# Substitutions in a minibinder against a NUDIX domain protein

The target was a NUDIX domain-containing protein from Hyphomicrobiales.

Target sequence: MAGNTQTDTADKGDGDLNKEAKRGPADGPLLRPKDAATLILIDRSGSEPALLMGKRHTAHAFMPDTYVFPGGRRDRDDWRIPVSDELHPEVEDRLMRRMAKPASARARALAVAAIRETHEEVGILVAGPGPVSSHQNWNAFARQSLAPRLSPLRYIARAVTPPGRTRRFDTRFFACFRDEIGPAEAESSNELLDLRWVGLSEVPSVDMPRITQAIITELASELERDASLPFGRPVPFYQARHGRFIRELL

Starting binder, the first template: MELIFDVTVRDEEGKVLAEREAIFPSPETDAASIKDDKGKIYYVFRVGDMLLIISNDGELVQAQKIN

All structures and effects on binding described here were computed, not measured, and each outcome reflects a judgment of the predicted interface.

## 1. D30Y and V61L

Together, D30Y and V61L were computed to be unfavorable. In the template, the binder's loop residue Asp30 formed a salt bridge with target Arg247, and Val61 on strand 6 lay against the target's helical residues Arg210, Gln213 and Ala214. The variant could not be placed reliably, so its contacts were unknown. The lost charge or the bulkier leucine could have been responsible, and neither substitution was kept.

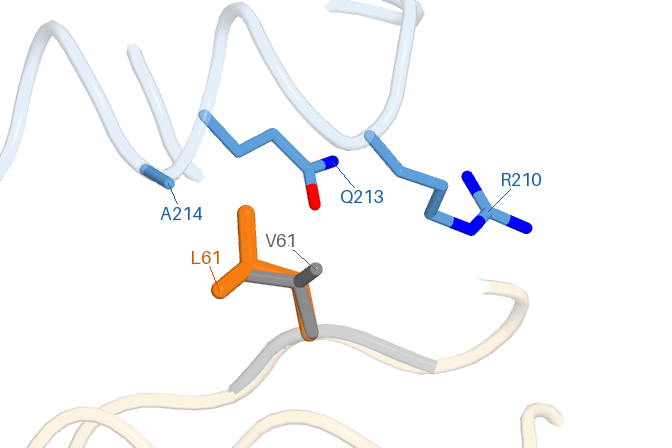
V61L overlaid on the template's pose near target Arg210, Gln213 and Ala214, with the old side chain gray, the new one orange and target residues blue. In every panel, a dashed line is a polar contact in that particular model; a bond that most other predictions lack is treated as absent in the text.

## 2. R46K

With R46K on strand 4, predicted binding was essentially unchanged. Arginine and lysine both only grazed target Arg247, although the binder's pose shifted. Exchanging one positive side chain for another probably mattered little at so marginal a contact. The template retained Arg46.

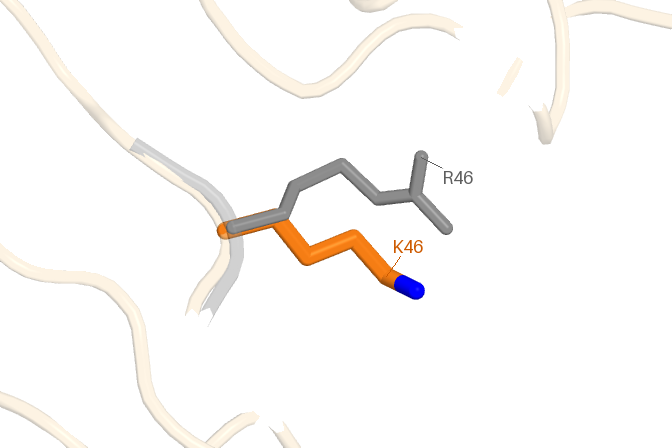
R46K, with no target residue near enough to be drawn.

## 3. E59D

The loop substitution E59D improved the modelled interface. Glu59 had made a backbone hydrogen bond to target Arg210. Asp59 preserved it and added salt bridges to target Arg23 and Arg165, while binder Asp57 gained a backbone hydrogen bond to Arg165. Since the charge was the same, the shorter side chain presumably placed its carboxylate better among these arginines. This variant became the template.

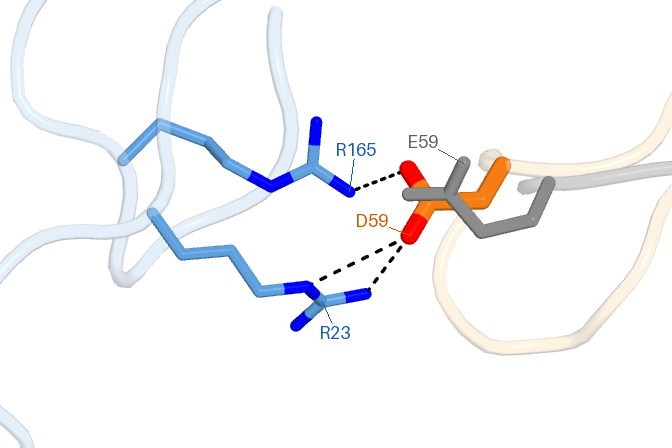
E59D with target Arg23 and Arg165.

## 4. L52E

Computed binding went down sharply with L52E. Leu52, on strand 5, had rested against target Ala214, Thr217 and Tyr238, and no dependable pose emerged for the glutamate variant. A likely explanation was the cost of stripping water from a carboxylate to set it against an uncharged patch. Leucine stayed.

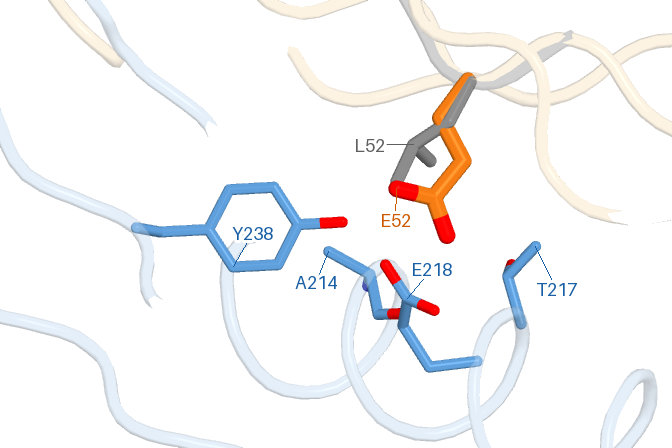
L52E superimposed on the template's pose, with target Ala214, Thr217, Glu218 and Tyr238.

## 5. F45D and S55M

The predicted effect of combining F45D with S55M was strongly negative. Phe45 on strand 4 had packed against target Tyr238 and Arg247, whereas Ser55 on strand 5 had scarcely reached target Phe245. The variant's position on the target was uncertain. Losing the aromatic ring seemed the likelier cause, but crowding by methionine could not be excluded. Both substitutions were dropped.

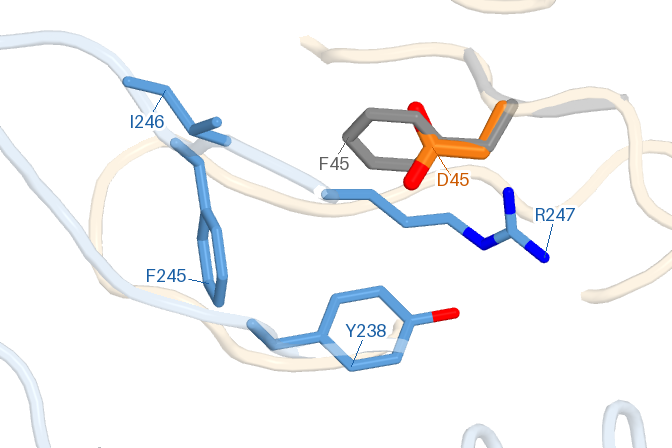
F45D laid over the template's pose, with target Tyr238, Phe245, Ile246 and Arg247.

## 6. L52Y

With L52Y, the modelled interface deteriorated severely. Leucine's contacts with target Ala214, Thr217 and Tyr238 again gave way to a complex too uncertain to interpret. Tyrosine is uncharged, so charge alone could not explain both results at this position. Its large, rigid ring may simply not have fitted, and the template kept Leu52.

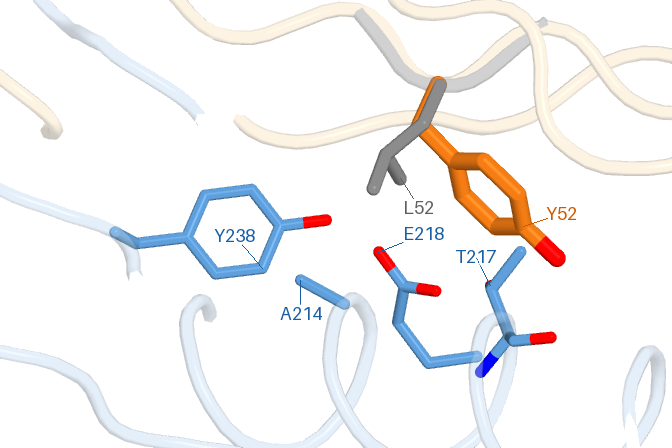
L52Y placed on the template's pose beside target Ala214, Thr217, Glu218 and Tyr238.

## 7. Y43Q

Predicted binding was greatly improved by Y43Q on strand 4. Tyr43 had contacted target Arg244 and Phe245, and Gln43 retained only Phe245. Elsewhere, however, binder Asn56 settled against target Gly243 and Arg244 and formed a hydrogen bond to the Gly243 backbone.

Removing the bulky ring may have let the Asn56 loop approach this part of the target. A side chain can make contacts of its own and still obstruct better ones. Gln43 was carried forward.

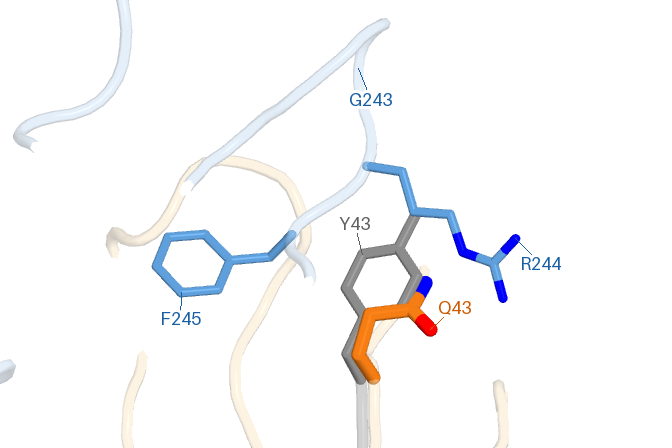
Y43Q with target Gly243, Arg244 and Phe245.

## 8. D49K and G58L

Computed binding went up when the loop substitutions D49K and G58L were made together. Asp49 had sat near the like charge of target Glu224, whereas Lys49 packed against that residue and formed a salt bridge with it. Gly58 had only brushed target Pro162, Arg165, Arg210 and Phe245, but Leu58 nestled against the nonpolar side chains of Pro162, Ile211 and Phe245. Binder Val47 lost its contact with target Thr217.

Both charge pairing and added hydrophobic packing were plausible causes, and this variant alone could not separate them. Both substitutions entered the template.

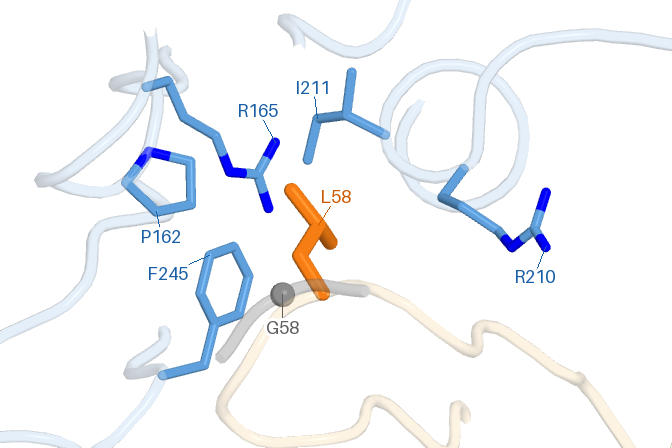
G58L with target Pro162, Arg165, Arg210, Ile211 and Phe245.

## 9. L58F

L58F reduced predicted binding. Phenylalanine touched the same target residues as leucine, namely Pro162, Ile211 and Phe245, but the surrounding interface changed. Salt bridges from binder Glu12 to target Arg210 and from binder Asp57 to target Arg23 disappeared, as did the packing of Leu52 on target Thr217. In exchange, Val47 reached Thr217 and Asp57 made a backbone hydrogen bond to Arg23. The larger ring apparently fitted only at the expense of other contacts, and Leu58 remained.

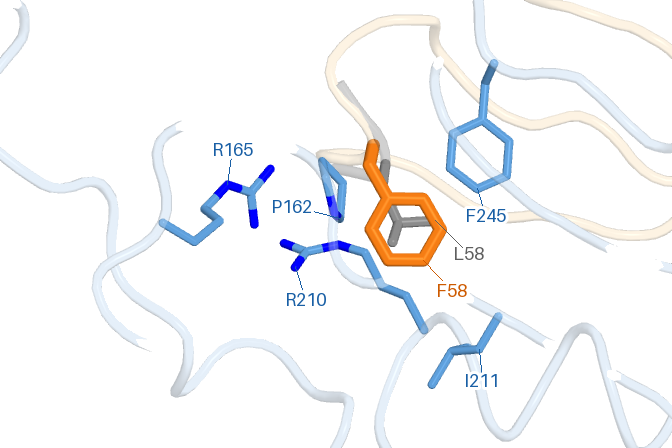
L58F among target Pro162, Arg165, Arg210, Ile211 and Phe245.

## 10. K49E

The charge reversal K49E was computed to be roughly neutral. Lys49 had been paired with target Glu224, while Glu49 made no consistent contact with the target. That salt bridge therefore seemed to contribute little, as is common for ion pairs exposed to water. By inference, G58L accounted for more of the gain in variant 8. Lys49 stayed in the template.

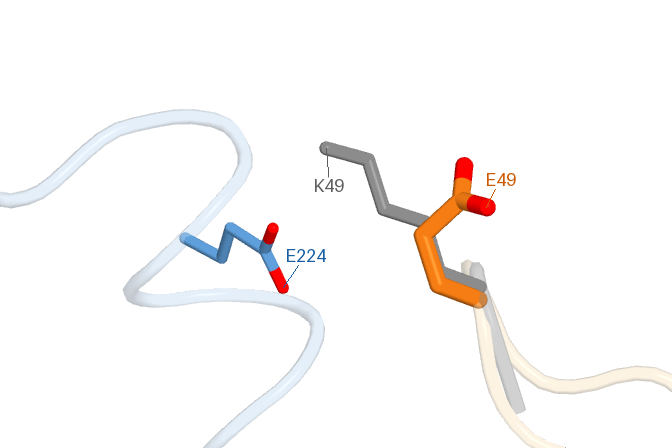
K49E with target Glu224.

## 11. D30E

D30E left computed binding about where it was. The salt bridge from Asp30 to target Arg247 was lost, and the longer glutamate only skimmed target Arg247 and Leu249. Here too, an ion pair made from a binder loop appeared dispensable. The substitution was not adopted.

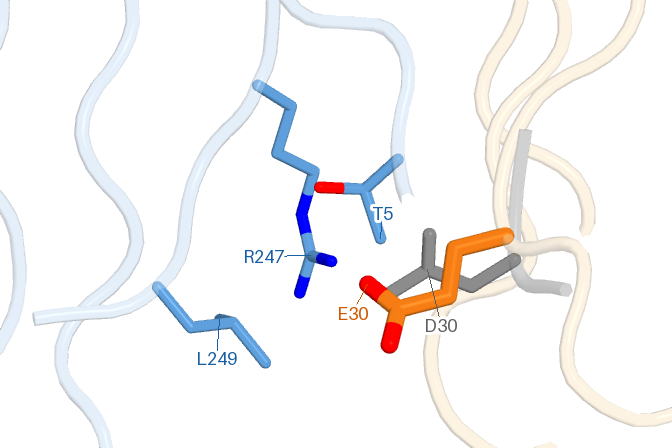
D30E with target Thr5, Arg247 and Leu249.

## 12. L58G and D59E

Restoring two starting residues through L58G and D59E had a negative predicted effect. Glycine gave up leucine's packing on target Pro162, Ile211 and Phe245, leaving only glancing contacts. Glu59 kept the backbone hydrogen bond to target Arg210 and traded the salt bridge with Arg23 for bridges with Arg165 and Arg210. Binder Val47 regained target Thr217.

These new contacts evidently did not make up for what was lost. The result agreed with variants 3 and 8, although the share of each substitution was unresolved. The template was left as it was.

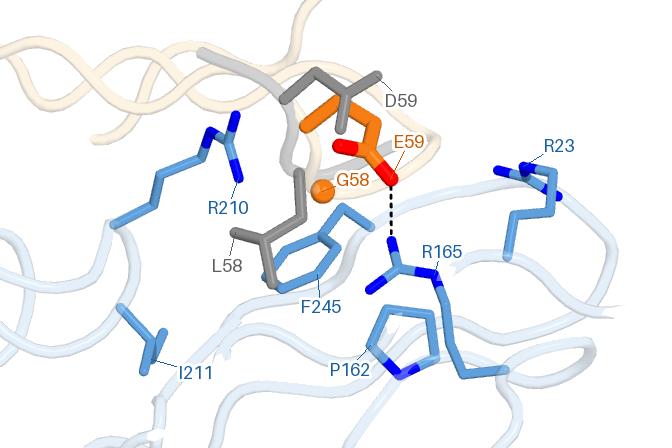
L58G and D59E with target Arg23, Pro162, Arg165, Arg210, Ile211 and Phe245.

## 13. L52T

Predicted binding was about the same with L52T. Where leucine had packed on target Ala214, Thr217 and Tyr238, threonine made only light contact with the first two. Binder Val47 picked up Thr217, perhaps compensating. Alongside the glutamate and tyrosine variants, which came from an earlier template, this suggested that position 52 tolerated a smaller neutral residue much better than a negative charge or a large ring. Leu52 was retained.

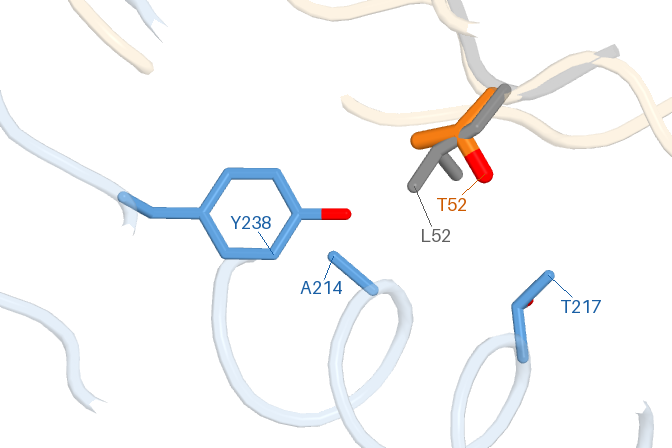
L52T with target Ala214, Thr217 and Tyr238.

## 14. L58Q

The modelled interface deteriorated with L58Q. Glutamine still lay against target Pro162 and Phe245 but lost leucine's contact with Ile211, while binder Val47 again reached target Thr217. A polar amide was probably a poorer match for this nonpolar patch. Leucine, which seemed to offer both a suitable size and a suitable chemistry, stayed in place.

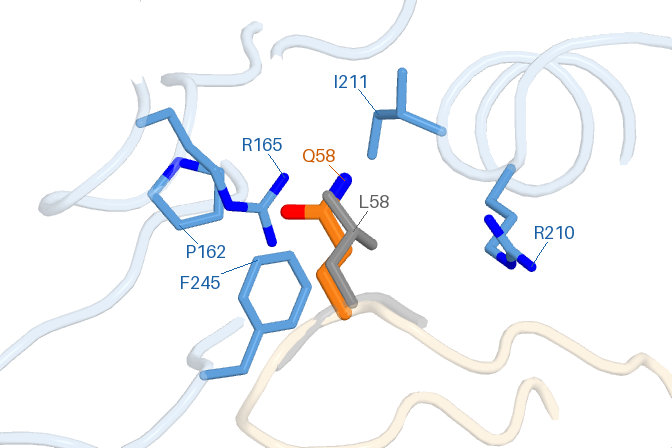
L58Q beside target Pro162, Arg165, Arg210, Ile211 and Phe245.

## 15. F45I

F45I was computed to be highly unfavorable. In this template Phe45 spanned target Tyr238, Ile246 and Arg247, but isoleucine reached only Arg247. A regained contact between binder Val47 and target Thr217 did not offset the loss. Hydrophobicity alone thus seemed insufficient, and the reach and flat face of the ring probably mattered. This also supported the suspicion that F45D had harmed variant 5. Phe45 was kept.

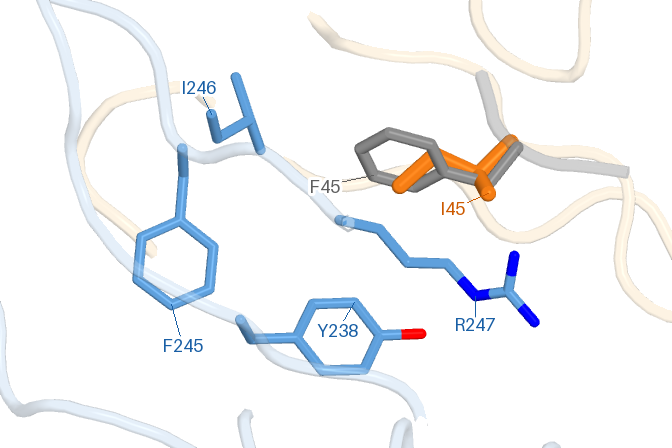
F45I with target Tyr238, Phe245, Ile246 and Arg247.

## The final design and what the target wants

The best design overall was variant 8, which carried Y43Q, D49K, G58L and E59D. Its predicted binding was far better than that of the starting binder, and its interface was modelled with confidence.

Final binder: MELIFDVTVRDEEGKVLAEREAIFPSPETDAASIKDDKGKIYQVFRVGKMLLIISNDLDLVQAQKIN

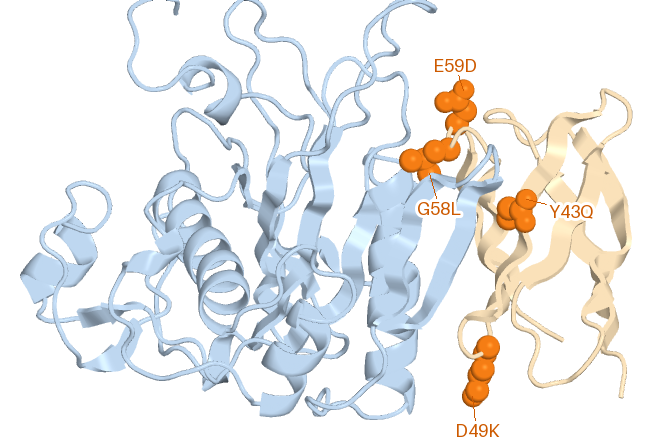
The final complex, with the target pale blue, the binder pale orange and the side chains that differ from the start shown as orange spheres.

The predictions favored a binder whose strands presented well-sized nonpolar side chains to the target. Position 45 did best with phenylalanine, lying across target Tyr238, Ile246 and Arg247. Position 52 suited a modest, uncharged residue, leucine or threonine, facing target Ala214 and Thr217. Binder Val47, Met50, Ile54 and Val61 extended this packing, although none was tested alone.

In the binder loop after strand 5, the predictions favored leucine at 58 against target Pro162, Ile211 and Phe245, and aspartate at 59 near target Arg23 and Arg210. Glutamine was strongly preferred to tyrosine at position 43, possibly because it let Asn56 hydrogen-bond to the target backbone. The salt bridges from binder positions 30 and 49 could each be lost with little predicted effect.

The choices to avoid, by these calculations, were removing the ring at 45, placing glutamate or tyrosine at 52, keeping tyrosine at 43, and replacing leucine at 58 with glycine, a polar amide or a bulkier aromatic ring.